Mutations in a minibinder against the Swa2 J domain

The target was the J domain of Swa2, the auxilin-like clathrin uncoating factor of Saccharomyces cerevisiae. Its site was a mostly helical surface, with hydrophobic patches among lysines and other polar residues.

Target sequence: CNWKDVSMQDLVMPKRVKITYMKAVAKTHPDKIPESLSLENKMIAENIFSTLSIAWDKFKLQNDIN

Starting sequence of the 82-residue binder: SNLSPASRVIALEIFTELLRFEAITGISDYSIDESIELAEDVIYLLKQTRKEVSPNDYELLKKIDELIEMNEKLIKILKKKQ

Computed backbone of the complex, before any changes:
Amino acid sequence: CNWKDVSMQDLVMPKRVKITYMKAVAKTHPDKIPESLSLENKMIAENIFSTLSIAWDKFKLQNDIN
Amino acid sequence: SNLSPASRVIALEIFTELLRFEAITGISDYSIDESIELAEDVIYLLKQTRKEVSPNDYELLKKIDELIEMNEKLIKILKKKQ
């Protein structure tokens, strides 16, 4: 299977958005941040987690998702 | 899919943040080349979405341009790692 066949429009499909969000928070969750990261990169990862949470809440409200 | 322009921008922001995390940590499901292509796709979709936004929606237009810039910077970072 050629995974490069993912359509650009898939990026904005609601099911794809949810999958992307869940993958991103699983990776950026404070409990999952590798201890080996520099302090700077840990702070960036924490910022990403916060940004994702806010963005997802907005997306849910705009699209009537529970 | 028929997401509003605002919703599409949020979707693309989420994807941009995932790519940004993967670029800084190296923890990614994508090769460097694939990540560059995805960032370019995000920029393309943001530019198409910008065409649908009212010229008076200053905040959404500003957000689109900020995300485009973020992805351009991501591409530069990723190209240095090749």

Binder helix 1 ran along the site from target Val12 and Phe59, past Leu52, to Lys27 and Ile48, while helix 2 lay beside target Met8. All structures and outcomes here were computed rather than measured, and real binding may differ. Each round mutated the parent, meaning the best design so far.

Round 1. L18E replaced a helix 1 leucine that rested on target Ala24. Predicted affinity rose slightly, and the variant became the parent. The glutamate kept that contact and added a salt bridge to target Lys27, suggesting that a polar side chain suited this spot beside the lysine.

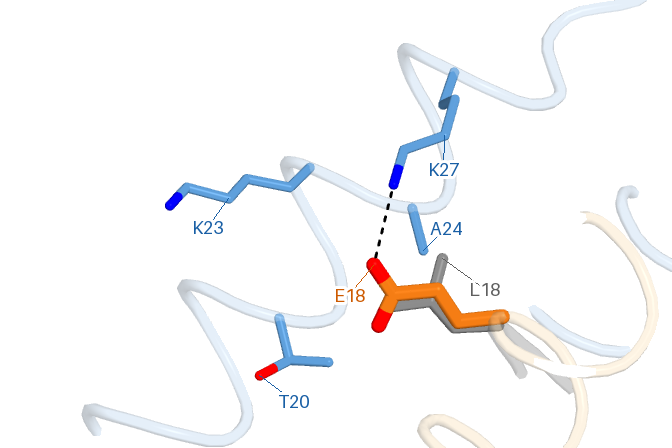
L18E, with the old side chain in gray, the new one in orange, and target Thr20, Lys23, Ala24 and Lys27 in blue. These views use one predicted model apiece and draw its polar contacts as dashes; the text counts only contacts that most of the models share.

Round 2. F15E/D41F changed a helix 1 phenylalanine lying against target Leu11 and Thr20, and a helix 2 aspartate touching target Met8. Computed binding held level, so the parent stayed. The glutamate kept both neighbors and hydrogen-bonded to Thr20, while the new ring also reached target Gln9 and Leu11. Binder Tyr44 and Leu45 left Met8, perhaps offsetting these gains.

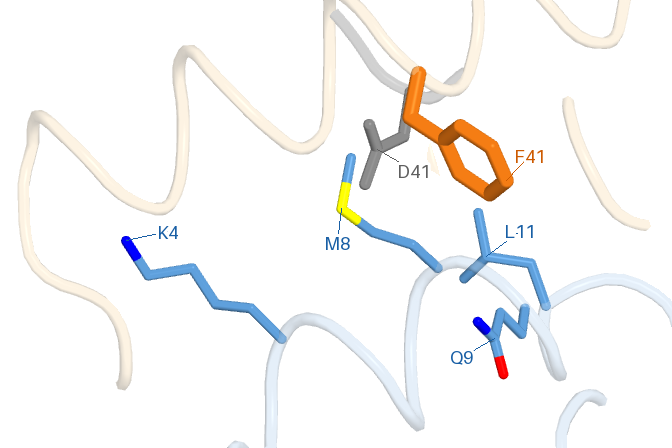
D41F with target Lys4, Met8, Gln9 and Leu11.

Round 3. A6R enlarged a helix 1 alanine that only grazed target Gln62. The variant came out slightly behind in the prediction and was dropped. The arginine lay against Gln62, but binder Ser7 lost its hydrogen bonds to that residue, probably a poor exchange.

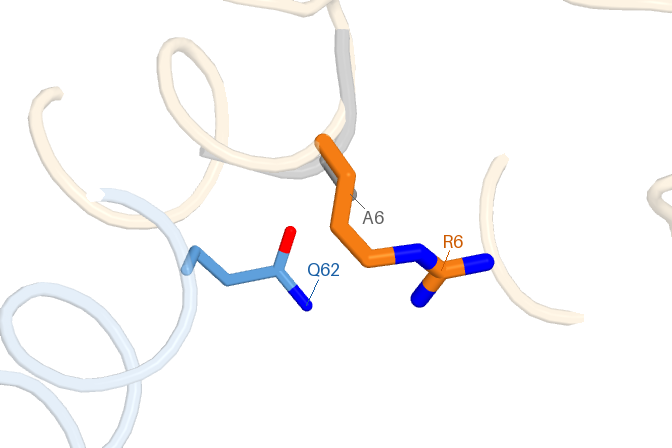
A6R with target Gln62.

Round 4. E18H/A39I altered the glutamate contacting target Ala24 and Lys27, and a helix 2 alanine with no lasting target contact. Computed binding went up slightly, and both mutations were kept. The histidine touched target Thr20 and Ala24 and hydrogen-bonded to Lys27, while the isoleucine stayed off the interface. Binder Tyr44 also gained a hydrogen bond to target Asp5. Histidine may have combined polarity with broader packing, although its share was not isolated.

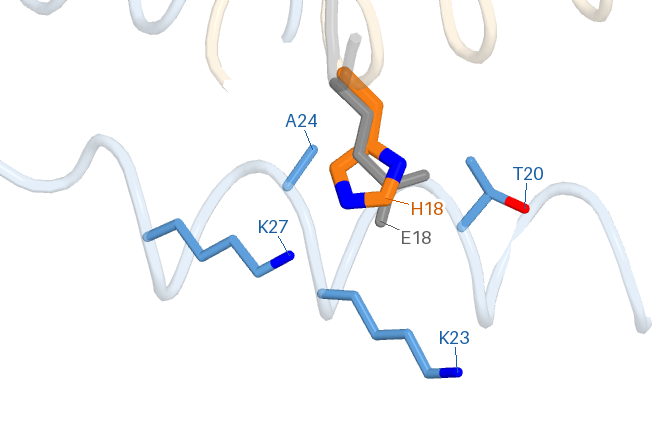
E18H with target Thr20, Lys23, Ala24 and Lys27.

Round 5. F15I/D41Y replaced the phenylalanine on target Leu11 and Thr20, and the aspartate that touched target Met8 and now paired with Lys4. Predicted affinity barely moved, and neither mutation was retained. The tyrosine reached Leu11 and hydrogen-bonded to the Met8 backbone, but the salt bridge disappeared and the isoleucine fell short of Thr20. Gains and losses apparently balanced.

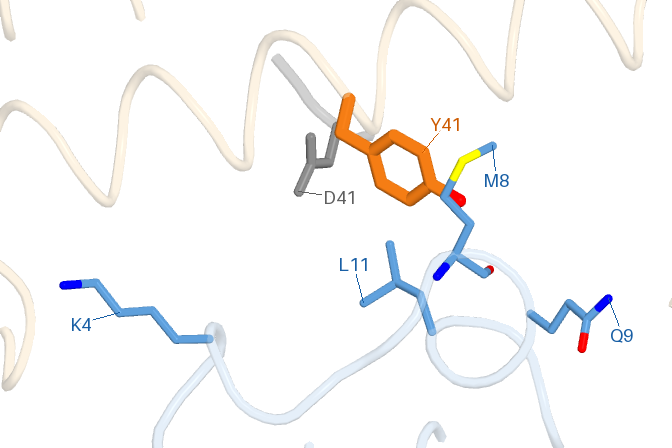
D41Y with target Lys4, Met8, Gln9 and Leu11.

Round 6. S7H/R8M changed two helix 1 residues, a serine hydrogen-bonded to target Gln62 and Asn63 and an arginine resting on target Val12. Predicted affinity fell sharply, and the parent stood. The methionine still touched Val12, but the histidine met Gln62 without any of the serine's hydrogen bonds. A ring too bulky for that polar site was a plausible cause, though neither mutation was tested alone.

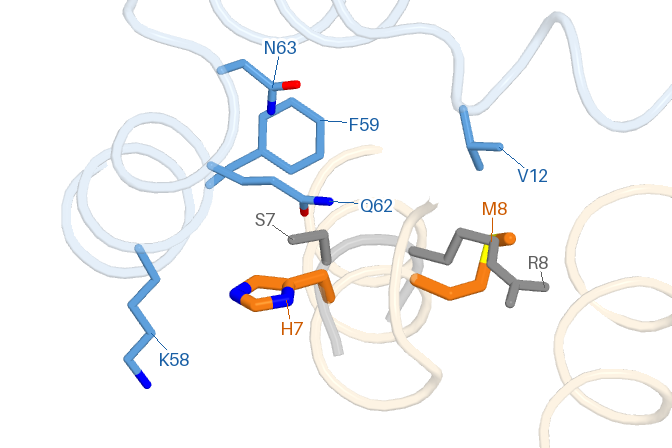
S7H/R8M with target Val12, Lys58, Phe59, Gln62 and Asn63.

Round 7. E22I/L45Y replaced a helix 1 glutamate paired with target Lys27 and a helix 2 leucine on target Met8 and Leu11. The prediction put the variant level with the parent, which was kept. The isoleucine made no stable contact, and the tyrosine lay on target Met8 and Val12. Either the salt bridge was dispensable or new packing made up for it.

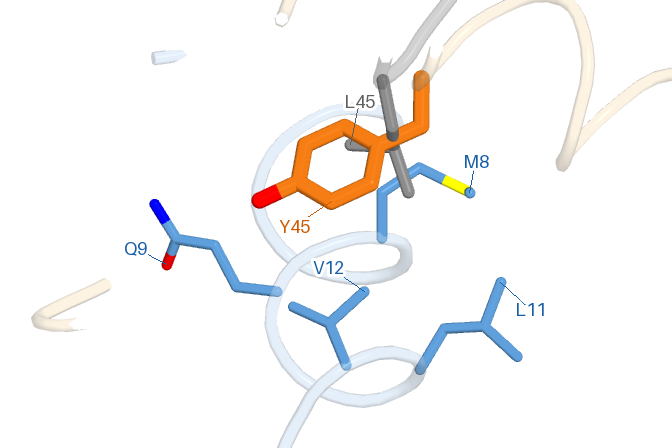
L45Y with target Met8, Gln9, Leu11 and Val12.

Round 8. I14M/R20I changed two helix 1 residues. The isoleucine sat among target Thr20, Tyr21, Leu52, Ala55 and Trp56, and the arginine touched target Ile48 and hydrogen-bonded to Asn47. Computed binding went down steeply, and the pair was discarded. The contacts with Thr20 and Asn47 vanished, and binder Arg8, Ala11 and Leu12 all left target Val12. The longer, unbranched methionine may have shifted the helix, but the two effects were not separated.

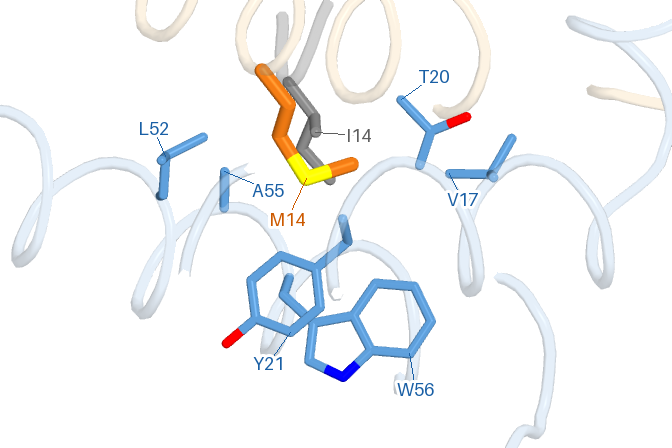
I14M with target Val17, Thr20, Tyr21, Leu52, Ala55 and Trp56.

Round 9. F21L/L45T shrank a helix 1 phenylalanine surrounded by target Lys27, Thr28, Ile33, Ala45 and Ile48, and the leucine on target Met8 and Leu11. Predicted affinity was essentially unchanged, leaving the parent in place. The new leucine traded Ile33 for target Ala24, and the threonine kept only Met8. A smaller hydrophobic residue seemed able to fill the phenylalanine's pocket.

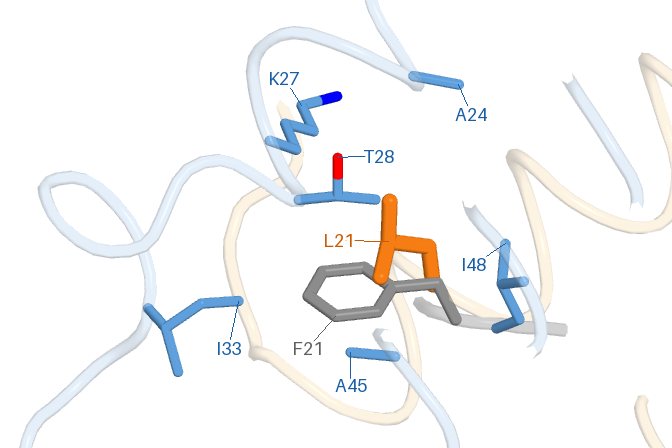
F21L with target Ala24, Lys27, Thr28, Ile33, Ala45 and Ile48.

Round 10. Y30E/K47E changed a loop tyrosine and a helix 2 lysine, neither in regular contact with the target. The variant came out slightly ahead in the prediction and became the parent. Neither glutamate engaged the target, and binder His18 lost its hydrogen bond to target Lys27, so the contacts did not explain the gain. Added negative charge may have complemented the target's lysines from a distance.

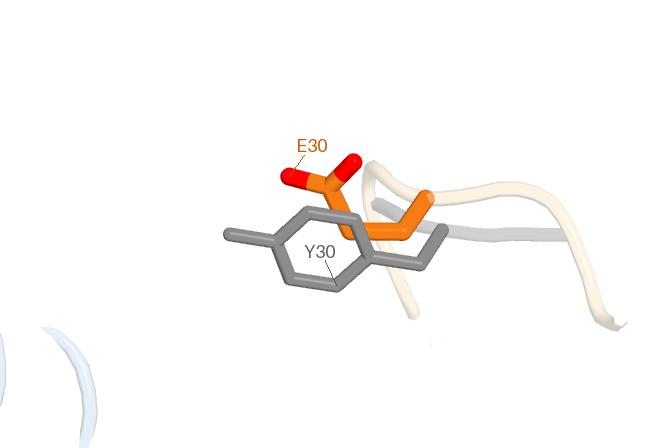
Y30E, with no target residue near enough to draw.

Round 11. R20T/D29E replaced the arginine on target Asn47 and Ile48, and a loop aspartate then only brushing target Lys27. Computed binding stayed about the same, and the parent was retained. The threonine kept Ile48 without the hydrogen bond to Asn47, and the glutamate found no consistent partner. That hydrogen bond therefore appeared to matter little.

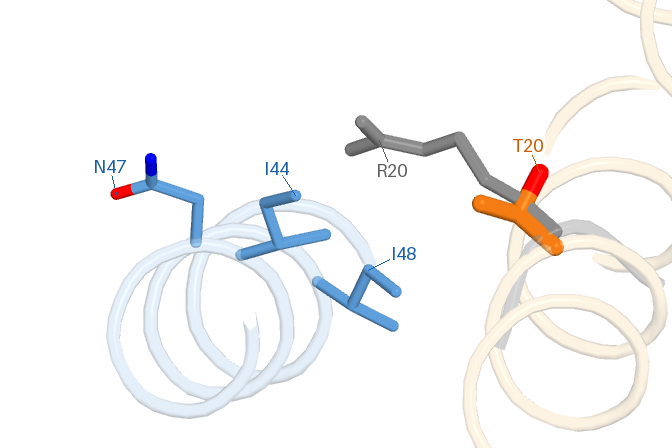
R20T with target Ile44, Asn47 and Ile48.

Round 12. I24N/E69S changed an isoleucine late in helix 1 that touched target Ile44, and a helix 3 glutamate off the interface. A slight rise in predicted affinity carried both mutations forward. The asparagine stayed on Ile44 and gained a backbone hydrogen bond to target Asn41. This may have secured the end of the helix, though the serine could also have contributed.

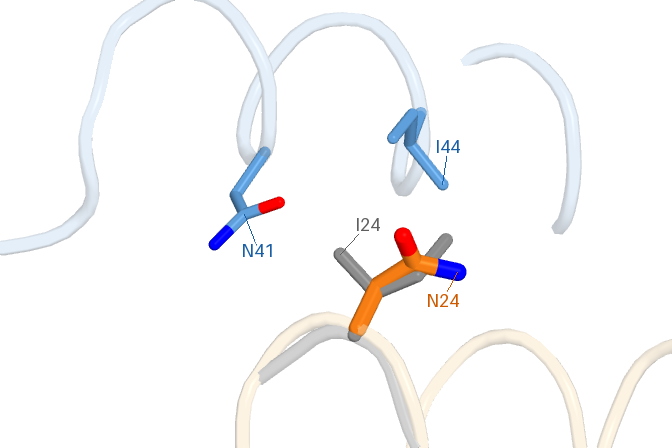
I24N with target Asn41 and Ile44.

Round 13. D29F replaced the loop aspartate, which in this parent formed a salt bridge with target Lys27. Computed binding went down, and the mutation was dropped. The phenylalanine had no settled target contact, and binder Asn24 lost its hydrogen bond to target Asn41. Since glutamate had been tolerated here without a salt bridge, the cost probably came from losing negative charge or adding a bulky ring to the loop.

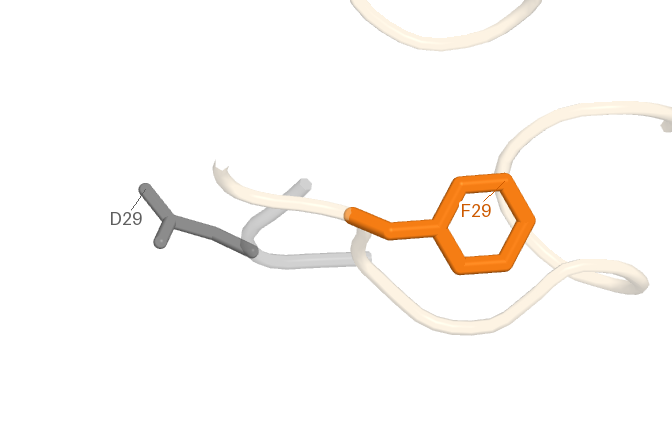
D29F, with the old binder superimposed on the new pose and no target residue near enough to draw.

Round 14. I10T/F21Y altered a helix 1 isoleucine on target Ala55, Lys58 and Phe59, and the phenylalanine among target Lys27, Thr28, Ala45 and Ile48. The variant came out far behind in the prediction and was discarded. The binder could not be placed reliably, so no new contacts could be assigned. Each mutation brought a hydroxyl into a largely nonpolar contact, and either might have been responsible.

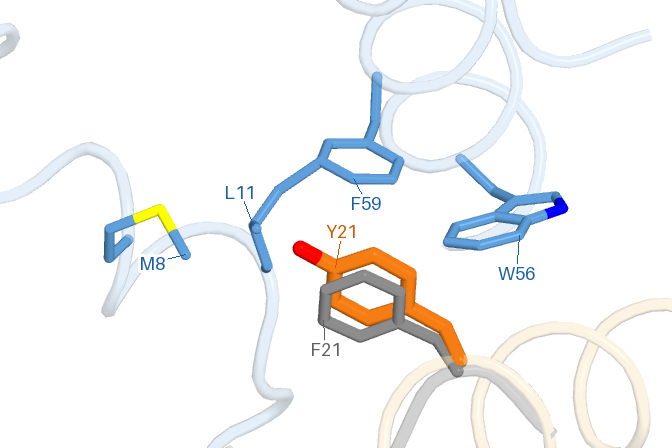
F21Y, with the old binder superimposed on the new pose and target Met8, Leu11, Trp56 and Phe59 drawn.

Round 15. H18R/N24A replaced the histidine on target Thr20 and Ala24, and the asparagine contacting target Asn41 and Ile44. Predicted affinity fell, so the parent remained. Both new residues kept the packing, but the backbone hydrogen bond to Asn41 was lost, as was the salt bridge from binder Glu22 to target Lys27. Either loss could have contributed.

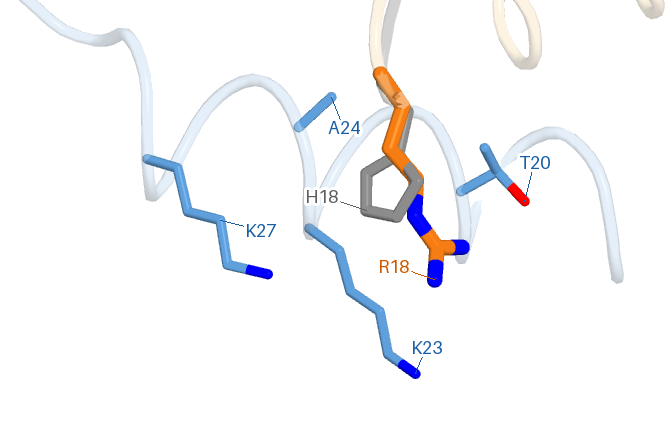
H18R with target Thr20, Lys23, Ala24 and Lys27.

Round 16. F15I alone changed the phenylalanine on target Leu11 and Thr20. Computed binding showed no clear shift, and the mutation was not kept. The isoleucine touched only Leu11, suggesting that neither the ring nor its reach to Thr20 was essential.

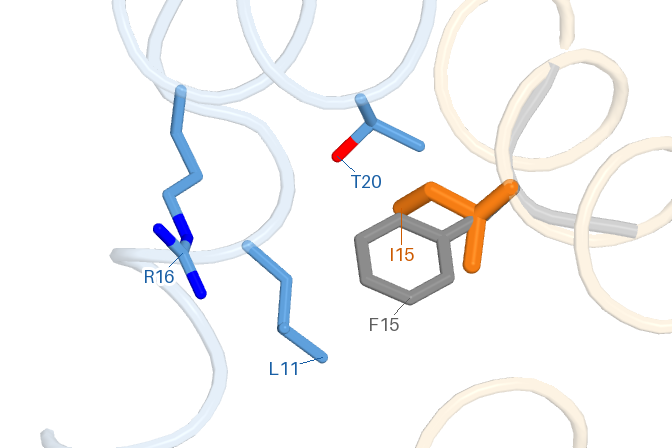
F15I with target Leu11, Arg16 and Thr20.

Round 17. F15I/H18R changed the same phenylalanine together with the histidine on target Thr20 and Ala24. The variant roughly tied in the prediction, and the parent stood. The isoleucine again kept Leu11, while the arginine touched target Trp3 and Ala24, close to the like charge of Lys27. Arginine thus seemed tolerable, pointing tentatively to N24A as the liability in round 15.

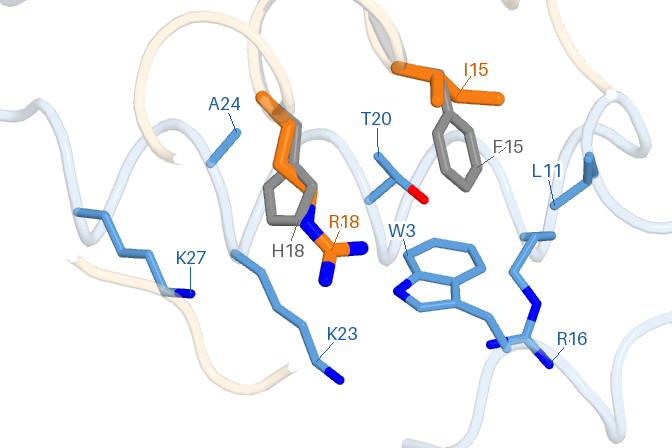
F15I/H18R with target Trp3, Leu11, Arg16, Thr20, Lys23, Ala24 and Lys27.

Round 18. N24I/D41Y replaced the asparagine on target Asn41 and Ile44, and the aspartate on target Met8. Computed binding went down, and the pair was dropped. The tyrosine repeated its round 5 contacts, while the isoleucine touched Asn41 and Ile44 without the backbone hydrogen bond. Binder Asp29 also switched its salt bridge from target Lys27 to Lys23. Because D41Y had earlier been tolerated alongside F15I, losing the asparagine was the likelier cause.

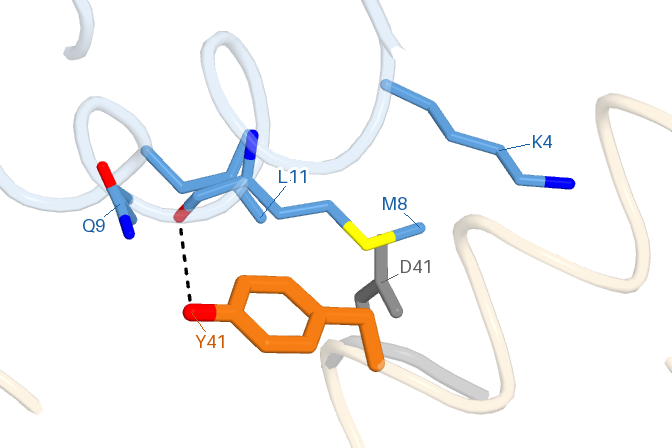
D41Y with target Lys4, Met8, Gln9 and Leu11.

The best design was the one from round 12, carrying L18H/I24N/Y30E/A39I/K47E/E69S. Built from slight gains, it came out far ahead of the start in the prediction, with a confidently modelled interface.

Final sequence: SNLSPASRVIALEIFTEHLRFEANTGISDESIDESIELIEDVIYLLEQTRKEVSPNDYELLKKIDELISMNEKLIKILKKKQ

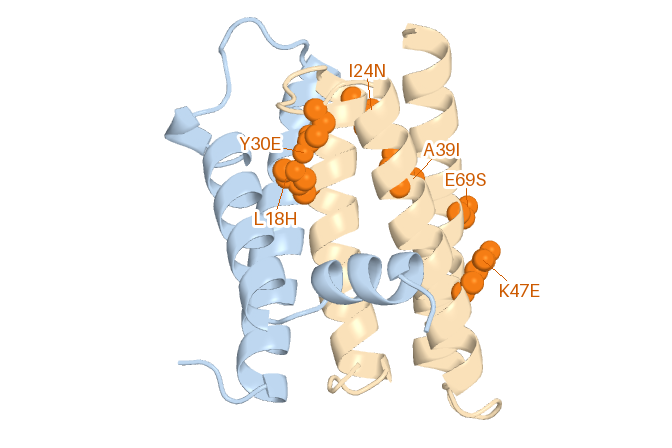
The final complex, with the target in pale blue, the binder in pale orange, and side chains that differ from the start as orange spheres.

The predictions favored a binder whose helix 1 presented a hydrophobic face: Ile10 against target Ala55 and Phe59, Ile14 among target Tyr21, Leu52 and Trp56, and phenylalanine or leucine at position 21 against target Ala45 and Ile48. Hydrogen bonds flanked this face, from binder Ser7 to target Gln62 and Asn63, and from binder Asn24 to target Asn41. Near target Lys27, the preference was for a polar residue such as histidine at binder position 18 and an acidic one at 29, possibly helped by negative charge elsewhere. Binder positions 15, 20, 22, 41 and 45 each accepted substitutions in variants with little change in predicted affinity.

The changes to avoid, according to the predictions, were arginine at binder position 6, phenylalanine at 29, and probably nonpolar residues at 24. The largest computed losses followed added bulk at 7, methionine at 14, and hydroxyl groups at 10 and 21, although each arose in a double mutant and could not be assigned to one residue.